The binder covers a patch of loops and short stretches of strand on a PNK FHA domain-containing protein from Euacanthomorphacea, a surface that mixes prolines and other nonpolar residues with charged side chains.

Target sequence: MSGFDLVPVDGGDHVHLPPGKTVVGRGPFLGVSDKRVSRQHGLLENLNGQLRLKPIHLNPCFVQSSLSDDPRPLQKDSWHLLHHGDLFSLLPGRFIYEVVAVGREERTPRYSLPQMLCSPSPSNVEETNSPSSSPKQVC

The starting design is a 94-residue minibinder with two helices: NEKEELLEKLEKAEQNFFEFNLMMFKRYIKAMKKFKKKLKKKGGGGGDDDDDDDDDDEDEVTLDDLKQLFLNFIDAQYYFLKKIKKLKKKIKKQ

The two are predicted to dock like this:
């Protein structure tokens, strides 16, 4: 069974996409609170293992082939095919997500670390004499 | 060579900026027309409205939508212009 995850390039939580259509934008699904991103900003559709993005709001979505390429705005209401490793974003240079195909074994994202590395497991701090650094927060 | 790669990146960035502006201009005009139609319906007193049809798909445009669109357009202008300016400075130093 093939599916897709959206992996934020800044190291935030990975987001699994269900089959079918999913609205993306500001809100808890992507964890985006910036009001410049619309609540219904784009529509992702996983159809038989192919992922595509349709911008559905006045504010555009963007794509870029790599982080070093320029983001390019997409036309509203037109579907754009996304492949494994492609990037899309909700603002130019911000809220950039890598598309990662899952269930096929190809799975290390190039642009962000797995979220589990940013989650704290308790480090090995002993209460004895080592002042450990305080790993803290989420990354 | 490196200067030639920078020149290609600059040309592409300028074309992307131009295409973005065309797309946003079209979106802004369409949004303004929808907002203006809503204001005429709210005016009430006359029937100076164009035809009261609600067939325009329910894409109502609010004042907040226009403000958000304008602010996002301004942010994107700064992003593209800053990138273009950096490329021009790099090319000049080659």
């Amino acid at each position: 069974m093939s599916g897709f995850d959206l992996v934020p390039v800044d190291g935030g939580d990975h987001v699994h996409l269900p089959p079918g259509k999913t609205v993306v934008g500001r809100g808890p699904f992507l964890g985006v609170s910036d009001k410049r991103v619309s609540r219904q900003h784009g529509l992702l559709e996983n159809l038989n293992g192919q992922l595509r993005l349709k911008p559905i709001h006045l504010n555009p979505c963007f794509v870029q082939s790599s982080l070093s390429d320029d983001p390019r705005p997409l036309q509203k209401d037109s579907w754009h095919l996304l492949h494994h490793g492609d990037l899309f974003s909700l603002l130019p240079g911000r809220f950039i997500y890598e598309v990662v195909a899952v269930g096929r074994e190809e799975r290390t994202p190039r642009y962000s670390l797995p979220q589990m590395l940013c989650s704290p497991s308790p480090s090995n701090v002993e209460e004895t004499n080592s002042p450990s650094s305080s790993p803290k927060q989420v990354c | 060579n490196e200067k030639e790669e920078l020149l290609e990146k600059l040309e592409k960035a300028e074309q992307n900026f131009f295409e973005f502006n065309l797309m946003m201009f079209k979106r802004y005009i369409k949004a303004m027309k929808k907002f203006k139609k809503k204001l005429k319906k709210k005016g009430g007193g006359g029937g100076d409205d164009d035809d009261d049809d609600d067939d325009d798909d329910e894409d109502e445009v609010t004042l907040d939508d226009l403000k958000q669109l304008f602010l996002n357009f301004i942010d994107a202008q700064y992003y593209f212009l800053k990138k273009i300016k950096k490329l021009k400075k790099k090319i000049k130093k080659q």

Nothing here rests on experiment, and all structures and binding outcomes are computed predictions. Each variant is built on the incumbent, the best design up to that point, and compared with it. Substitutions always refer to the binder.

## Variant 1: M24L and N72D

The thing to know about M24L with N72D is that the pair is predicted to weaken the interaction. The first puts a branched side chain on helix 1, and the second adds negative charge to helix 2. Neither the starting design nor this variant can be placed reliably on the target, so no contact explains the loss.

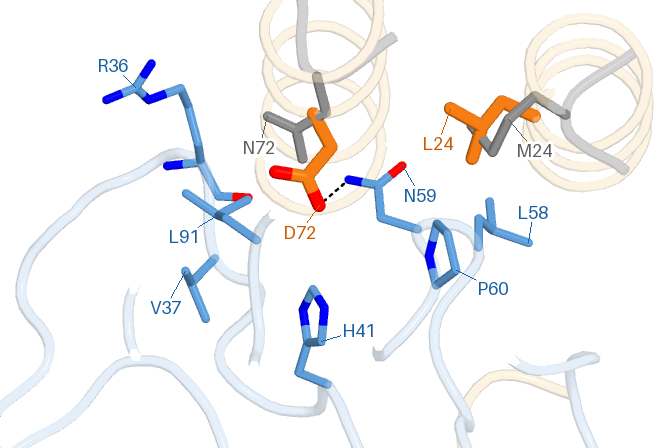
N72D and M24L near target R36, N59 and P60, with old side chains gray, new ones orange and target residues blue. Throughout, dashed lines are the polar contacts of just the one model drawn; only those that persist from model to model count as bonds in the text.

## Variant 2: N16F and Q68Y

With N16F and Q68Y, the binder may well bind just as before, according to the prediction. Each helix trades an amide for an aromatic ring, but the added surface produces no definite binding mode.

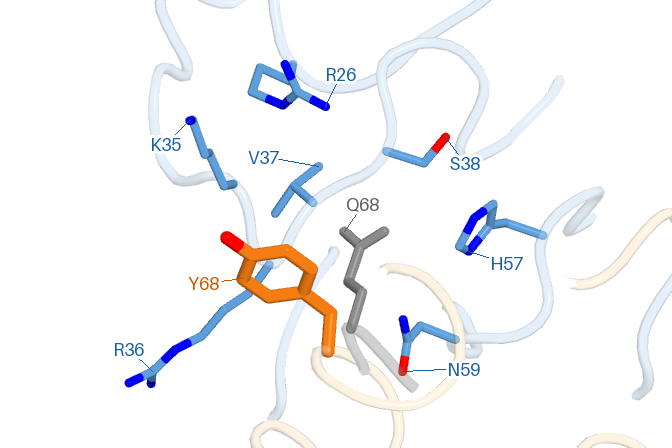
Q68Y with target K35, R36 and N59.

## Variant 3: A13E and A76R

A13E with A76R weakens predicted binding. An alanine on each helix becomes long and charged. The binder's placement stays uncertain, so the effects of bulk and charge cannot be separated.

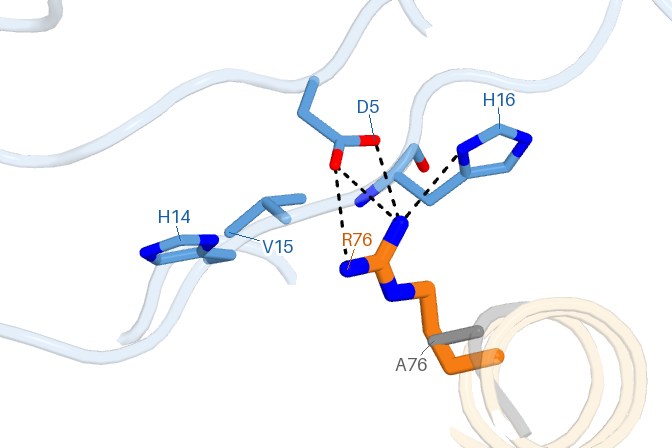
A76R near target D5, H14, V15 and H16, with the old binder overlaid on the new pose.

## Variant 4: F20R and Q68L

As long as F20R and Q68L are included, the binder is expected to underperform the incumbent. Helix 1 exchanges a ring for a positive charge and helix 2 gains a nonpolar side chain, again without a dependable pose to interpret.

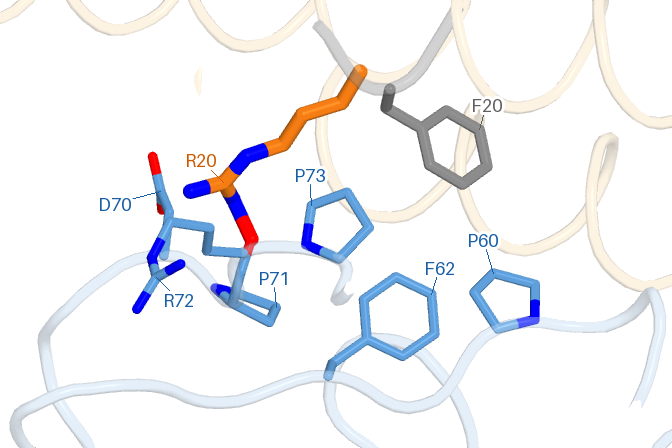
F20R with target P60, F62 and P73.

## Variant 5: F20E and R27A

F20E with R27A yields a binder modelled to grip the target less firmly than the incumbent. Both substitutions make helix 1 more negative and remove large side chains. The interface remains unresolved.

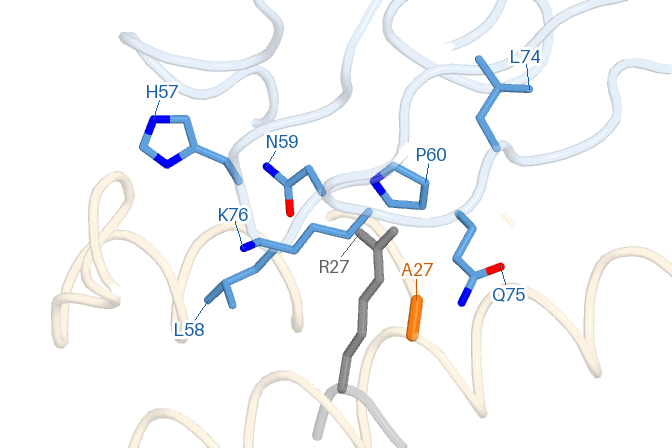
R27A with target L58, P60 and L74.

## Variant 6: F20Q and D75E

The thing to know about F20Q with D75E is that the computed interaction weakens. Position 20 on helix 1 turns polar, and an acid on helix 2 lengthens. Every polar replacement of F20 so far accompanies a loss, which hints at a nonpolar preference, although each has a partner substitution and none gives a trustworthy pose.

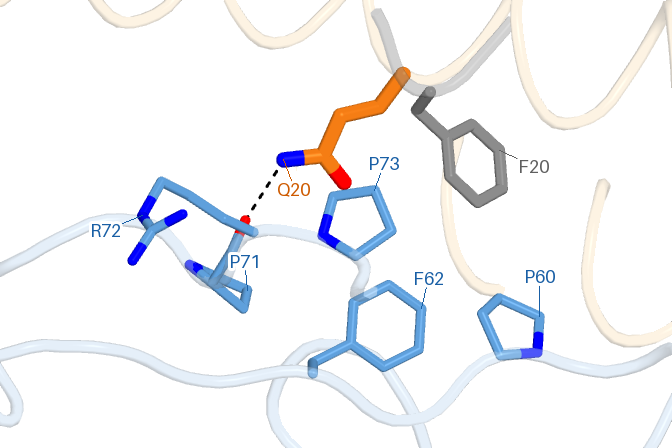
F20Q with target P60, F62 and P73.

## Variant 7: N16R and F20W

With N16R and F20W, the binder may well bind less avidly, as modelled. Both enlarge side chains a turn apart on helix 1. No clear pose emerges, and the starting design remains the incumbent.

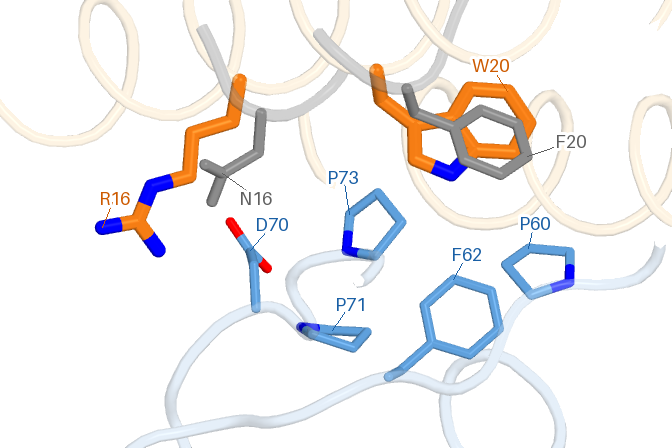
F20W and N16R with target F62, D70, P71 and P73.

## Variant 8: L71I and K83R

L71I with K83R greatly strengthens predicted binding, and the binder now adopts a well-defined pose. On helix 2, R83 lies against target D70, forms a salt bridge with it and hydrogen-bonds to the backbone of target S68. I71 makes no persistent contact.

Arginine's broad guanidinium group can engage an acid and a backbone carbonyl together more readily than lysine can. That makes R83 the likelier contributor, though an indirect effect of I71 is possible. Both substitutions are carried forward.

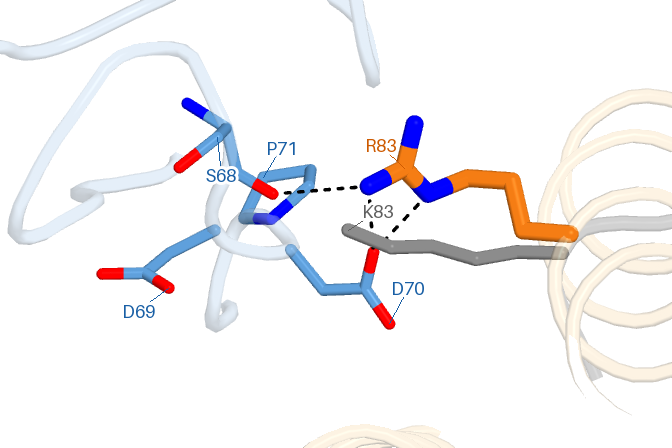
K83R with target S68, D69, D70 and P71.

## Variant 9: N72R and F80Y

As long as N72R and F80Y are included, the binder is predicted to fall far below the incumbent, and its pose becomes uncertain. In the incumbent's helix 2, N72 hydrogen-bonds to target N59 and the backbone of target R36, while F80 rests on target P71 and P92. A long cation probably fits poorly where a compact amide sits beside a target arginine, but the added hydroxyl at position 80 cannot be cleared on this evidence.

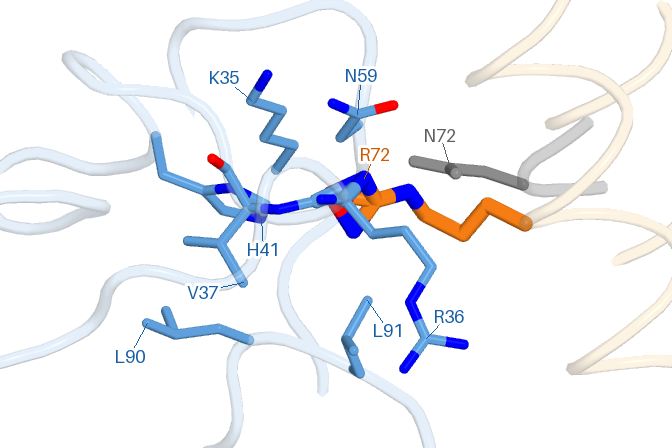
N72R with target K35, R36 and N59.

## Variant 10: Q15E and N16A

Q15E with N16A yields a binder expected to grip the target more firmly than the incumbent. On helix 1, A16 gives up the asparagine's hydrogen bond to the backbone of target P71 and nestles against target D70 and R72. E15 grazes target R72, where Q15 had no lasting contact.

Nearby, the backbone of binder A13 gains a hydrogen bond to target D70, and binder E19 gains a salt bridge with target R72 and contact with target P73. The smaller side chain may let the helix approach more closely, with its acids facing the arginine. Both substitutions are kept.

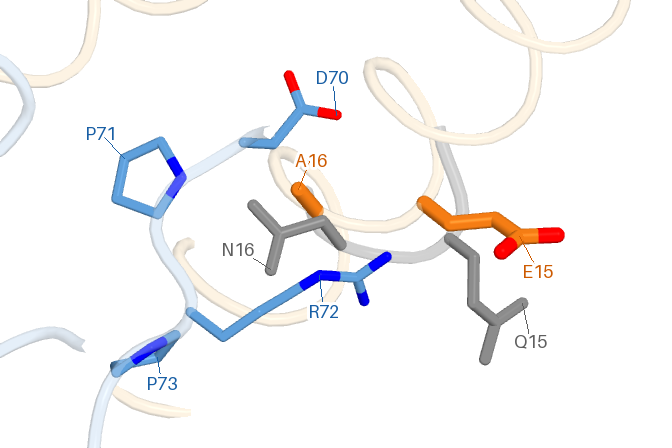
N16A and Q15E with target D70, P71, R72 and P73.

## Variant 11: F20V and D65E

The thing to know about F20V with D65E is that the pair strengthens the predicted interaction. On helix 1, V20 keeps the phenylalanine's contact with target F62 and adds target P73. On helix 2, position 65 only shifts a marginal contact from target L58 to H57.

Helix 1 also resettles. Binder E15 now forms a salt bridge with target R72, and binder M23 moves from target L74 to P60. Binder R27 loses target P60 and a hydrogen bond to the backbone of target L74, but comes to lie along target L58. A compact nonpolar residue at position 20 may permit this fit, although neither substitution is isolated. This variant becomes the incumbent.

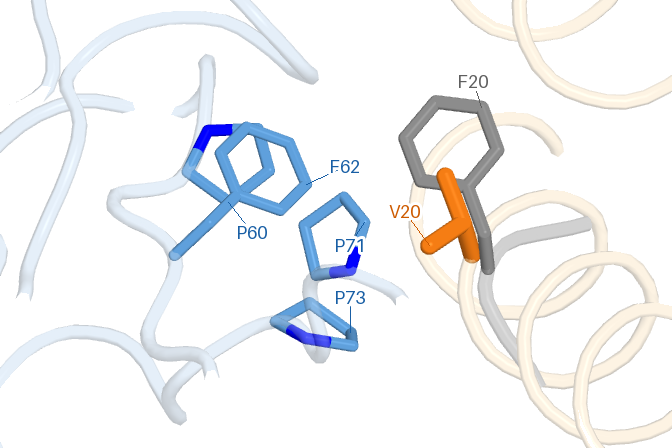
F20V with target P60, F62, P71 and P73.

## Variant 12: Q68I and Y79F

With Q68I and Y79F, both on helix 2, the binder may well bind just as before in the model. Either residue at position 68 only brushes target K35, R36 and N59. F79 covers target P71, P92 and G93 as tyrosine does, suggesting that the ring matters more than its hydroxyl. Binder N72 loses some packing against target N59, and the incumbent stands.

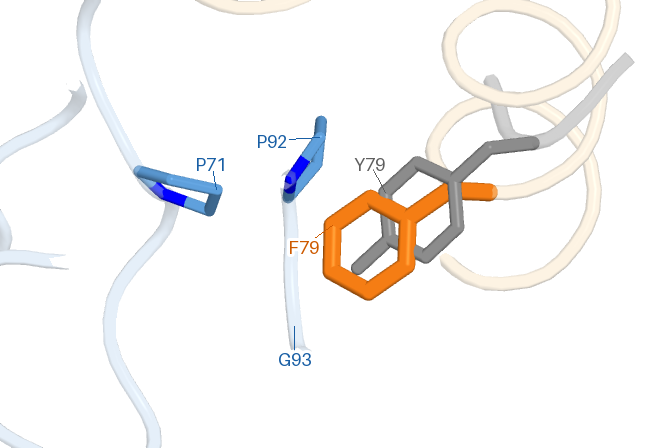
Y79F with target P71, P92 and G93.

## Variant 13: K12E and F80Y

K12E with F80Y leaves predicted binding essentially unchanged. On helix 2, Y80 keeps the contact with target P71, hydrogen-bonds to its backbone and reaches target P92. On helix 1, where K12 skims target D70 and R72, E12 bonds through its backbone to target R72 but brings like charge near target D69. Binder V20 also loses target F62.

Gains and losses may cancel, and neither substitution is kept. The tolerance of Y80 here points toward N72R as the problem in variant 9.

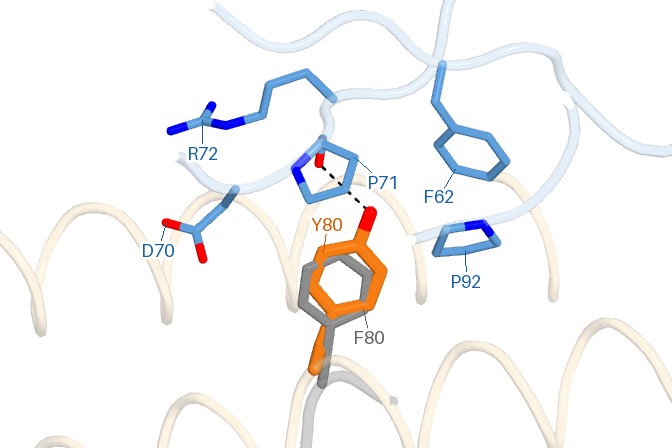
F80Y with target F62, P71 and P92.

## Variant 14: E65R and N72W

As long as E65R and N72W are included, the binder is expected to trail the incumbent by a wide margin, with no reliable pose. On helix 2, E65 has only a glancing contact to lose, with target H57, whereas N72 fits against target R36 and N59 and hydrogen-bonds to both. An indole probably cannot reproduce that fit, though the charge reversal at position 65 may also contribute.

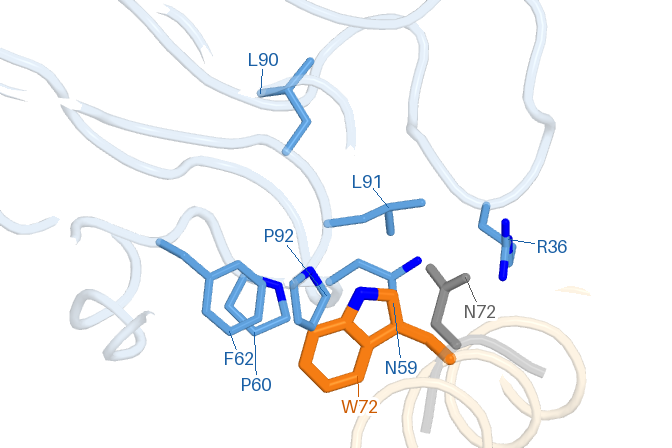
N72W with target R36, N59 and P60.

## Variant 15: R27Y and F80L

R27Y with F80L yields a binder computed to grip far less firmly than the incumbent. On helix 1, Y27 still touches target L58 but trades the arginine's hydrogen bond to that backbone for packing and a backbone hydrogen bond at target K76. On helix 2, L80 still meets target P71.

Binder M23 regains target L74, while binder V20 loses target F62 and binder I71 loses a contact that it makes with target R36 in the incumbent. The pattern suggests a less favorable seating, which either substitution could cause.

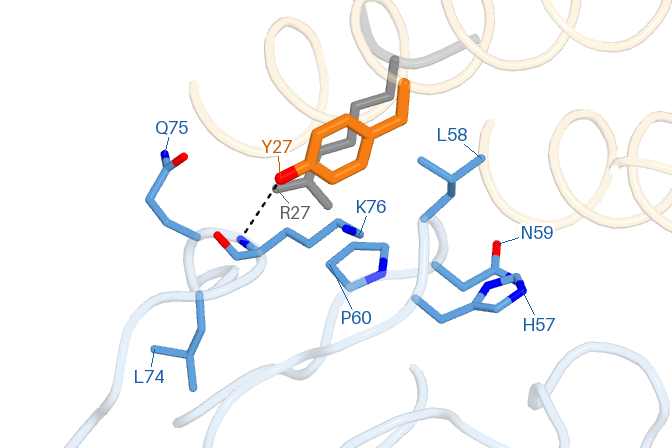
R27Y with target L58, L74 and K76.

## Variant 16: K12Q and D75E

The thing to know about K12Q with D75E is that the predicted interaction weakens sharply. Q12 on helix 1 replaces light contacts with a hydrogen bond from its backbone to target R72, and E75 on helix 2 preserves the aspartate's salt bridge with target R36. These contacts do not explain the loss. D75E also appears in the weaker variant 6, so the acid's length may matter, but it is never tested alone.

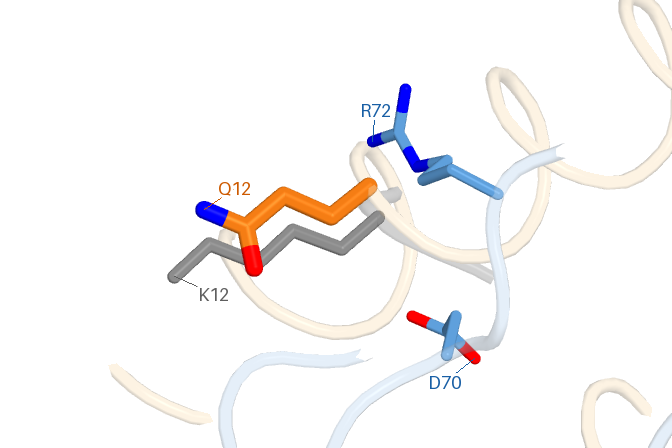
K12Q with target D70 and R72.

## Variant 17: A16Q and F80I

With A16Q and F80I, the binder may well bind much less avidly, and the model no longer settles on a pose. Glutamine may crowd helix 1 where A16 sits against target D70 and R72. On helix 2, isoleucine lacks the flat face that F80 presents to target P71. Either change could be responsible.

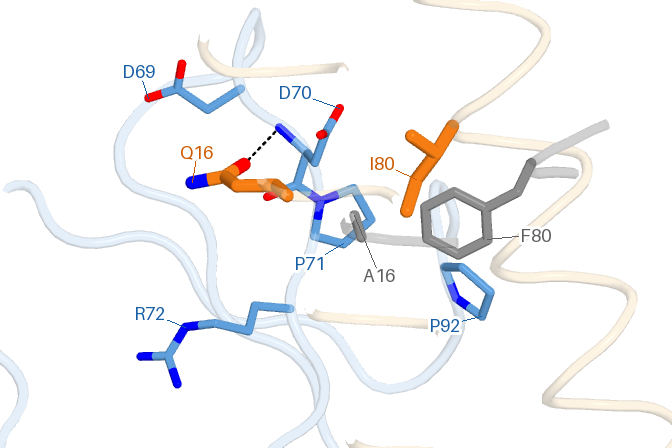
A16Q and F80I with target D70, P71, R72 and P92.

## Variant 18: E19R and L69R

E19R with L69R greatly weakens predicted binding and leaves the pose undefined. On helix 1, the acid that pairs with target R72 and touches target P73 becomes a cation, which would be expected to repel the arginine. On helix 2, a charge replaces the leucine lying against target L58. Both are plausible causes.

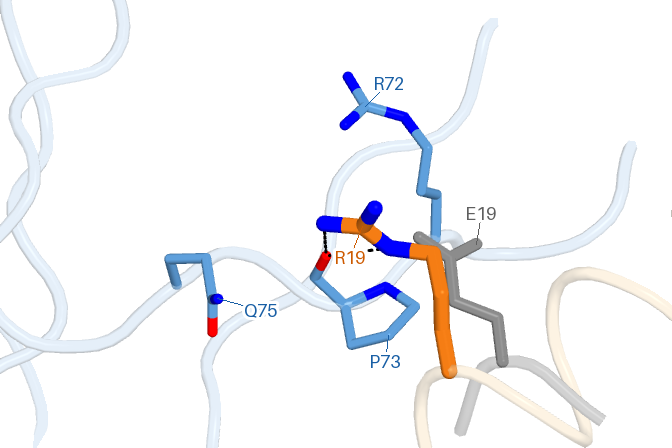
E19R with target R72, P73 and Q75.

## What the target asks of a binder

The best design overall is variant 11, which carries Q15E, N16A, F20V, D65E, L71I and K83R. Its predicted binding is far stronger than that of the starting design, and its interface is modelled with confidence.

Final sequence: NEKEELLEKLEKAEEAFFEVNLMMFKRYIKAMKKFKKKLKKKGGGGGDDDDDDDDDDEDEVTLDELKQLFINFIDAQYYFLKRIKKLKKKIKKQ

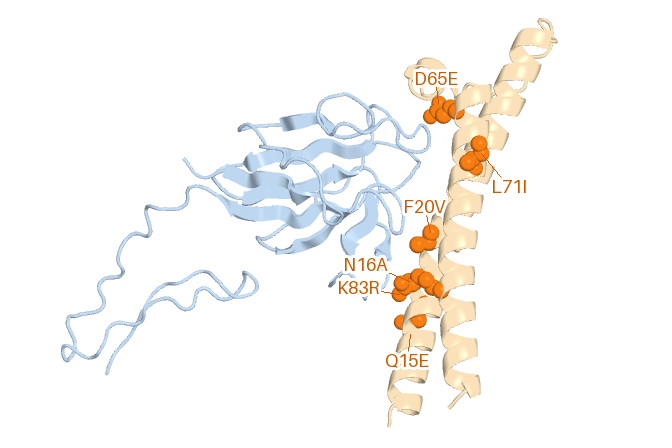
The final complex, with the target pale blue, the binder pale orange and side chains that differ from the start as orange spheres.

On helix 1, the predictions favor acids at positions 15 and 19 facing target R72, and a small residue at 16 against target D70 and R72, beside the backbone hydrogen bond from binder A13. Valine at 20 and methionines at 23 and 24 cover the nonpolar patch of target P60, F62 and P73, while arginine at 27 holds the backbone of target L58.

On helix 2, they favor leucine at 69 against target L58, a compact amide at 72 bonded to target R36 and N59, and isoleucine at 71 and aspartate at 75 against target R36. Aromatic rings at 79 and 80 cover target P71, with the first extending to target P92 and G93. Arginine at 83 pairs with target D70.

The changes to avoid are bulk at binder positions 16 and 72, positive charge at 19 and 69, aliphatic replacements at 80, tyrosine at 27, and possibly polar residues at 20 or a longer acid at 75. Because every substitution is tested with a partner, these preferences remain inferences from the predictions.